Antibody variants against an HD domain-containing protein

Target, an HD domain-containing protein from Actinomycetes: MAEIERARDLTRLVLAESIPRRWAHSQGVGRKAESVAHLLDDEASALVCAAWLHDVGYAPDLVVTGMHQLDGARYLRDVAGLDDLICRLVAHHSCAFIEGRNRGLADELASEFPPVGGLASHAITYADMTTTPDGDPVEVEQRLAEILSRYGDGHLVAESIREASPLIIDSVQVINTALAER

Starting antibody Fv, numbered sequentially along each chain: VH: EVQLVESGGGLVQPGGSLRLSCAASGFRLILFQINWVRQAPGKGLEWVGEIKKWFLEGTTHYAESVKGRFTISRDDSKNSLYLQMNSLKTEDTAVYYCARNQPHPVYDPNGKLTPPPWGQGTTVTVSS VL: DIVMTQTPLSLSVTPGQPASISCKSSQSLLRSNGNDYLNWVLQKPGQSPQRLIYEASNRDSGVPDRFSGSGSGTDFTLKISRVEAEDVGVYYCMQTKKHLTFGQGTKLEIK

All structures here are modelled, and each effect rests on a computed assessment of the interface rather than a measurement.

1. In CDR-H3 of the starting template, VH Pro105 has no steady target contact, while VH Tyr107 rests against target Val64. Does predicted binding get worse or better with VH p.Pro105Asn/p.Tyr107Trp? Prediction: Most likely neither, so the template stays. The tryptophan meets target Val63 and Val64, the latter also brushed by the asparagine and contacted by VH Leu113. These added contacts bring no evident benefit.

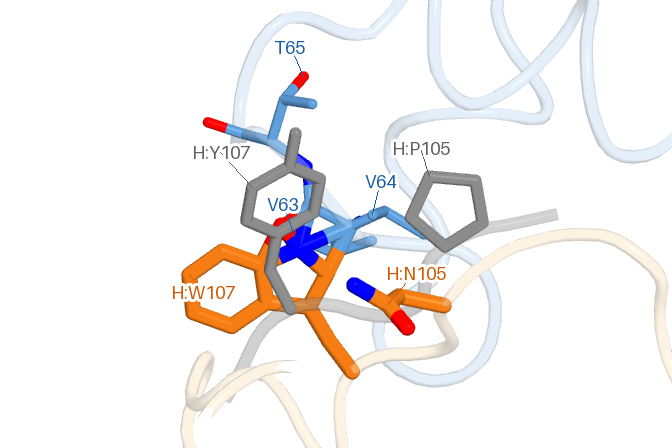
VH p.Pro105Asn/p.Tyr107Trp near target Val63, Val64 and Thr65, with old side chains in gray overlaid on the new pose, new ones in orange and target residues in blue. These views use one predicted model apiece and draw its polar contacts as dashes; the text goes by what most predictions agree on, which may be fewer bonds.

2. VH Phe32 in CDR-H1 lightly touches target Asp61, Tyr75 and Val79. Is modelled binding impaired by VH p.Phe32Gly? Prediction: Yes, severely. No reliable pose emerges, so the new contacts are unknown. The ring may brace the loop in a way flexible glycine cannot.

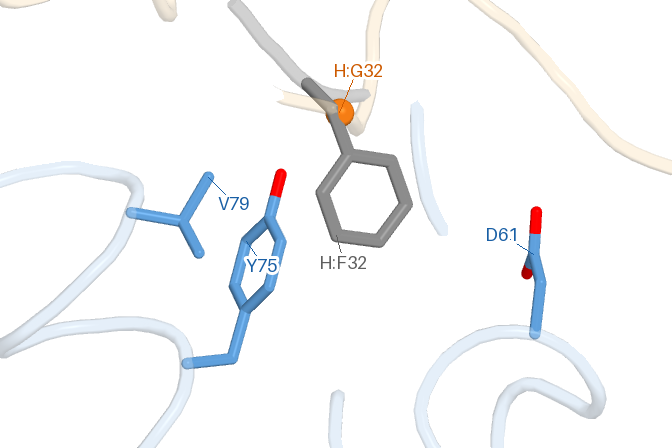
VH p.Phe32Gly beside target Asp61, Tyr75 and Val79.

3. VH Lys53 in CDR-H2 lies against target Val79 and Ala80, hydrogen-bonding to the Val79 backbone; VL Asn35 in CDR-L1 has no stable partner. Does VH p.Lys53Ser/VL p.Asn35Lys give better predicted affinity than the template has? Prediction: Yes, far better, and this becomes the template. The serine only grazes the same target pair, VL Lys35 reaches target Glu112, and the VH Phe55 backbone gains a hydrogen bond to target Arg6. A smaller side chain may let CDR-H2 settle, and lysine complements glutamate's charge, but neither mutation can be credited alone.

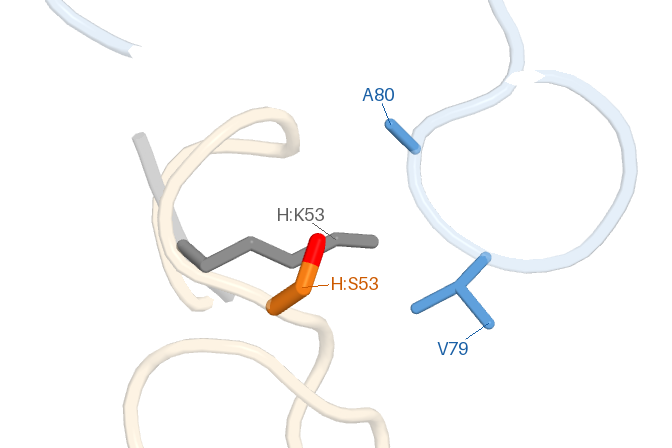
VH p.Lys53Ser beside target Val79 and Ala80.

4. VH Phe32 now sits against target Asp61 and Tyr75, while VH Asn101 in CDR-H3 makes no consistent contact. Is binding expected to get worse or better with VH p.Phe32Lys/p.Asn101Trp? Prediction: Much worse, most likely. The complex cannot be modelled with confidence. Losing the ring could suffice, as in variant 2, though the bulky tryptophan may contribute.

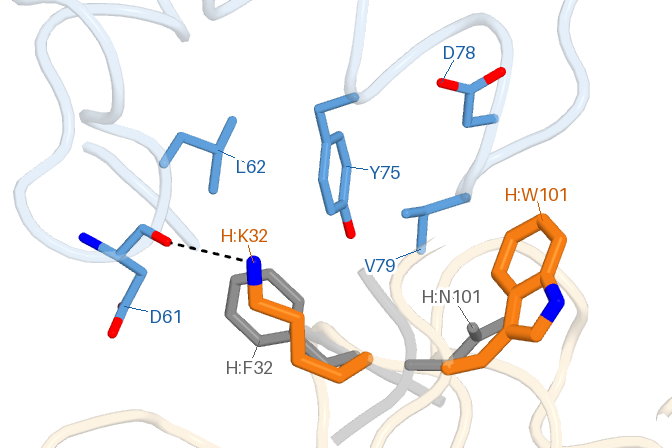
VH p.Phe32Lys/p.Asn101Trp with target Asp61, Leu62, Tyr75, Asp78 and Val79.

5. VH Pro105 skims target Val64, and VL Asn33 in CDR-L1 skims target Arg77, Ser111 and Glu112. Is predicted binding impaired by VH p.Pro105Val/VL p.Asn33Asp? Prediction: Yes, impaired. The aspartate forms a salt bridge with target Arg77 but also lies against Glu112, while the valine keeps only a faint contact with target Val64. Repulsion between the acids, or loss of proline's rigidity, may outweigh the bridge.

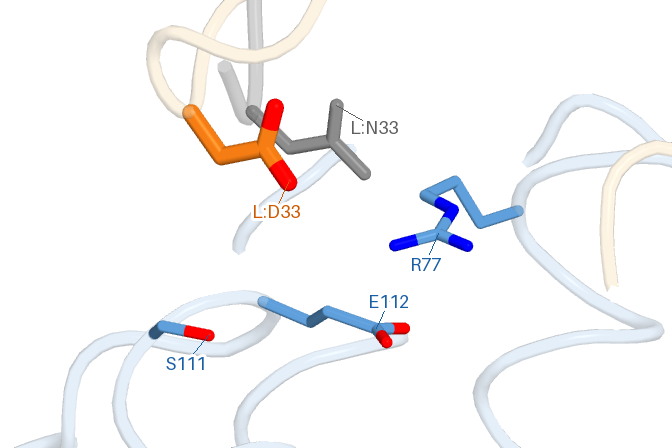
VL p.Asn33Asp near target Arg77, Ser111 and Glu112.

6. VH His104 in CDR-H3 contacts target Val64 and Arg74. Does VH p.His104Tyr improve on the template's computed affinity? Prediction: No, it is poorer. The tyrosine lies along target Arg74, Tyr75 and Asp78. Meanwhile VH Arg28 loses its hydrogen bond to the target Val14 backbone, and VH Tyr107 leaves target Val64, suggesting that the larger ring shifts the antibody.

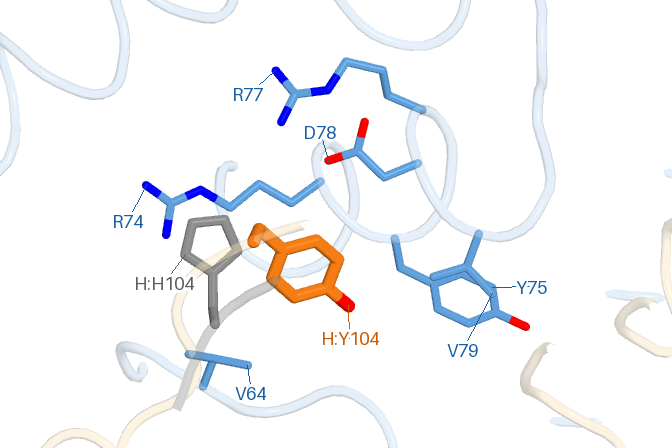
VH p.His104Tyr among target Val64, Arg74, Tyr75 and Asp78.

7. VH Ser53 makes only glancing contact with target Val79 and Ala80. Does modelled binding get worse or better with VH p.Ser53Pro? Prediction: Far worse, most likely. The proline presses against target Val79, and VH His104 gains a hydrogen bond to target Asp78. These contacts do not explain the loss; proline's constrained backbone may distort CDR-H2.

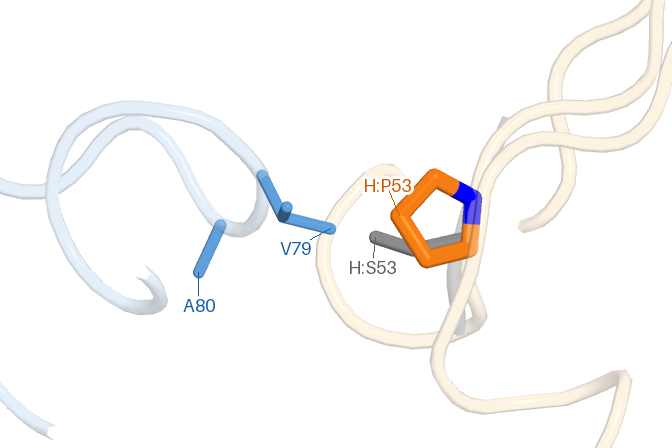
VH p.Ser53Pro beside target Val79 and Ala80.

8. VH His104 touches target Val64 and Arg74, and VH Tyr107 covers target Val63 and Val64. Is computed binding impaired by VH p.His104Tyr/p.Tyr107Leu? Prediction: Not at all; it is enhanced, and this becomes the template. VH Tyr104 keeps the histidine's partners and hydrogen-bonds to target Arg77 and Glu112. The leucine rests on target Val63, and VL Asn33 settles against target Glu112. Since the tyrosine mutation alone is harmful in variant 6, the leucine is the likelier source of the gain, perhaps fitting the valine patch better than a ring.

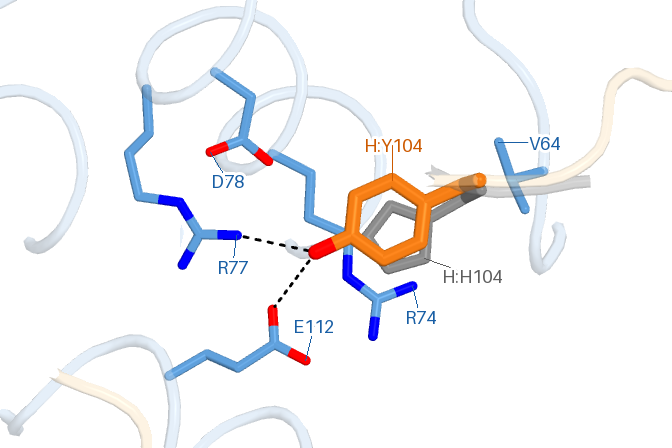
VH p.His104Tyr among target Val64, Arg74, Arg77, Asp78 and Glu112.

9. VH Leu107 leans on target Val63. Does VH p.Leu107Arg give better predicted affinity than the template has? Prediction: No, poorer. The arginine merely brushes target Val64. VH Arg28 and Leu31 gain contact with target Asp61, but VH Arg28 and Ile30 lose their packing against target Val14 and Leu13, respectively, and VH Tyr104 loses its bond to target Arg77. A charged side chain probably suits the nonpolar valines poorly.

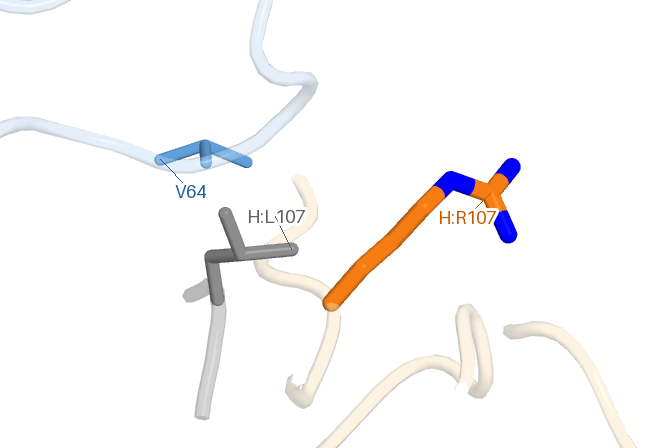
VH p.Leu107Arg near target Val64, with the old binder overlaid on the new pose.

10. VH Trp54 in CDR-H2 spans target Asp9, Leu10 and Leu13, while VL Leu100 in CDR-L3 has no lasting target contact. Is binding expected to get worse or better with VH p.Trp54Tyr/VL p.Leu100Met? Prediction: Much worse, most likely. The tyrosine retains only target Leu13, and the methionine finds no steady partner. Reduced coverage of the target helix is the likelier cause, although the mutations are not tested separately.

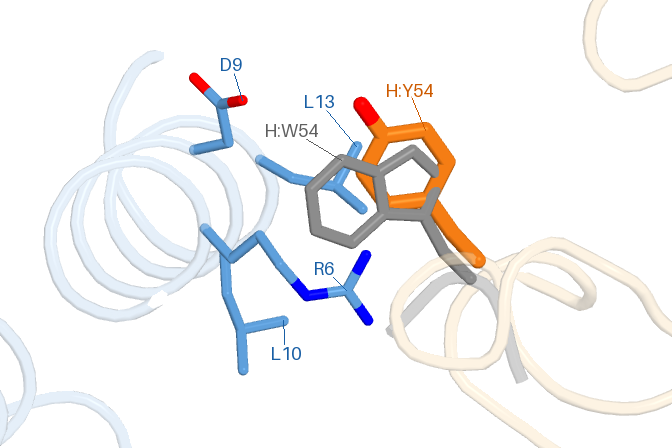
VH p.Trp54Tyr beside target Arg6, Asp9, Leu10 and Leu13.

11. VH Tyr104 contacts target Val64 and Arg74 and hydrogen-bonds to target Arg77 and Glu112. Is predicted binding impaired by VH p.Tyr104His? Prediction: Not at all; it improves, and this becomes the template. The histidine keeps only target Arg74, and VL Asn33 loses its packing against target Glu112, so the contacts do not account for the gain. Histidine may simply fit with less strain. This template differs from variant 3 only by VH p.Tyr107Leu, which isolates that mutation's benefit.

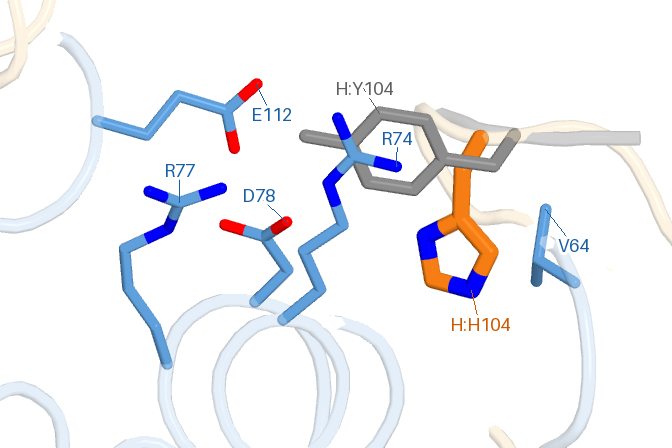
VH p.Tyr104His among target Val64, Arg74, Arg77, Asp78 and Glu112.

12. VH Leu113 in CDR-H3 sits against target Val64. Does VH p.Leu113Asp raise modelled affinity above the template's? Prediction: No, it lowers it. The aspartate makes no stable target contact, probably because a short, charged side chain prefers water to a valine surface.

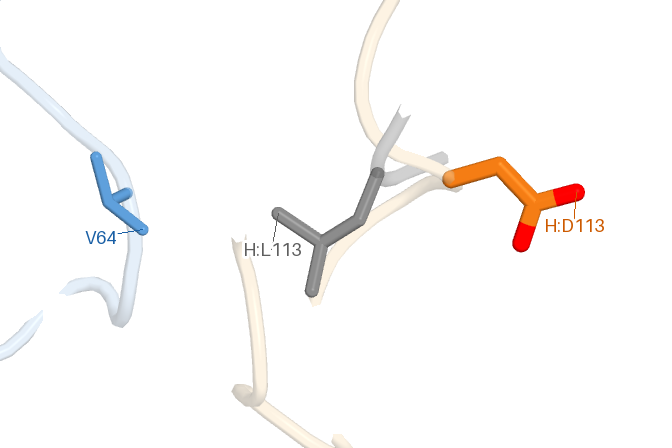
VH p.Leu113Asp near target Val64.

13. VH His104 meets target Arg74, and VH Leu107 meets target Val63. Does computed binding get worse or better with VH p.His104Val/p.Leu107Val? Prediction: Far worse, most likely. VH Val104 only grazes target Val64 and Asp78, while VH Val107 switches to target Val64. Both valines may be too short to reach the former partners, but their separate effects are unknown.

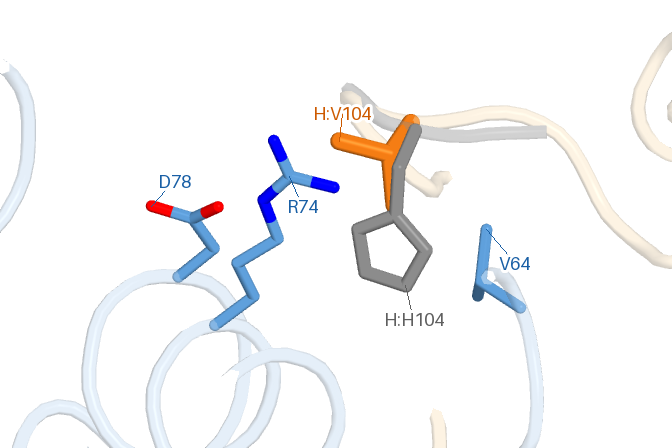
VH p.His104Val with target Val64, Arg74 and Asp78.

14. In CDR-H1, VH Arg28 touches target Val14, hydrogen-bonds to the target backbone at Leu13 and Val14, and holds target Asp61 through a salt bridge and a backbone hydrogen bond. VH Leu31 nestles against target Leu13, Val14 and Tyr75, its backbone bonding to that tyrosine. Is modelled binding impaired by VH p.Arg28Asn/p.Leu31Gly? Prediction: Yes, greatly. There is no dependable pose to inspect. Removing both a charged and a hydrophobic anchor plausibly unseats the loop.

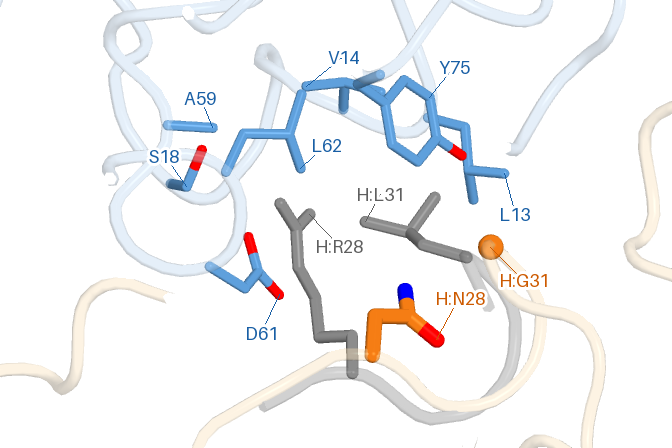
VH p.Arg28Asn/p.Leu31Gly overlaid on the template's pose, near target Leu13, Val14, Asp61 and Tyr75.

15. VH Pro103 in CDR-H3 lies against target Asp78. Does VH p.Pro103Asn give better expected affinity than the template has? Prediction: No, poorer. The asparagine has no steady partner. VL Tyr37 gains a hydrogen bond to target Asp78, but VL Arg31 loses its salt bridge to that residue, along with its unfavorable closeness to target Arg77. Proline may hold a loop shape that supports the bridge.

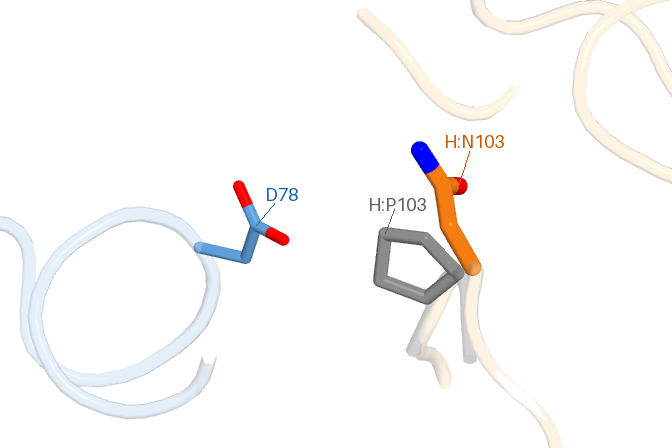
VH p.Pro103Asn beside target Asp78.

The best design overall is variant 11, which carries VH p.Lys53Ser/VH p.Tyr107Leu/VL p.Asn35Lys and is predicted to bind far better than the start.

Its sequence: VH: EVQLVESGGGLVQPGGSLRLSCAASGFRLILFQINWVRQAPGKGLEWVGEIKSWFLEGTTHYAESVKGRFTISRDDSKNSLYLQMNSLKTEDTAVYYCARNQPHPVLDPNGKLTPPPWGQGTTVTVSS VL: DIVMTQTPLSLSVTPGQPASISCKSSQSLLRSNGKDYLNWVLQKPGQSPQRLIYEASNRDSGVPDRFSGSGSGTDFTLKISRVEAEDVGVYYCMQTKKHLTFGQGTKLEIK

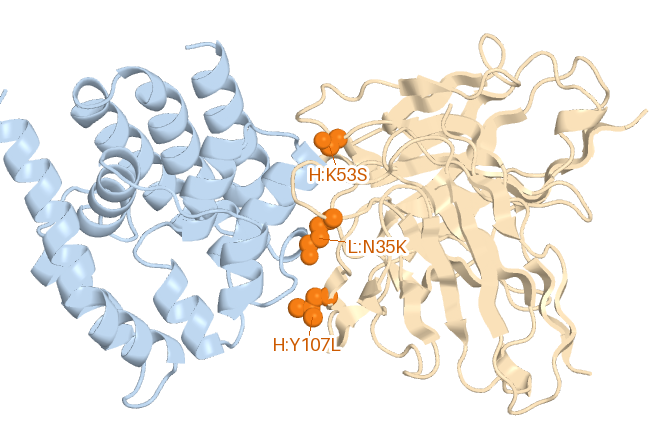
The whole final complex, with the target in pale blue, the binder in pale orange and side chains that differ from the start as orange spheres.

Against this target, the predictions favor an interface carried mainly by VH. In CDR-H1, that means positive VH Arg28 at target Asp61, hydrophobic VH Ile30 and Leu31 around target Leu13, and aromatic VH Phe32 at target Tyr75. In CDR-H2, they favor the broad rings of VH Trp54 and Phe55 around target Leu10. Small VH Ser53, which hydrogen-bonds to the target Val79 backbone in the final model, is favored together with VL Lys35. In CDR-H3, the preferences are VH Pro103 at target Asp78, which also pairs with VL Arg31, VH His104 at target Arg74, and nonpolar VH Leu107 and Leu113 on target Val63 and Val64.

The predictions disfavor charges facing those valines, proline at VH position 53, and stripping down the CDR-H1 anchors or, probably, VH Trp54. An extra hydrogen bond or salt bridge does not by itself signal better predicted binding.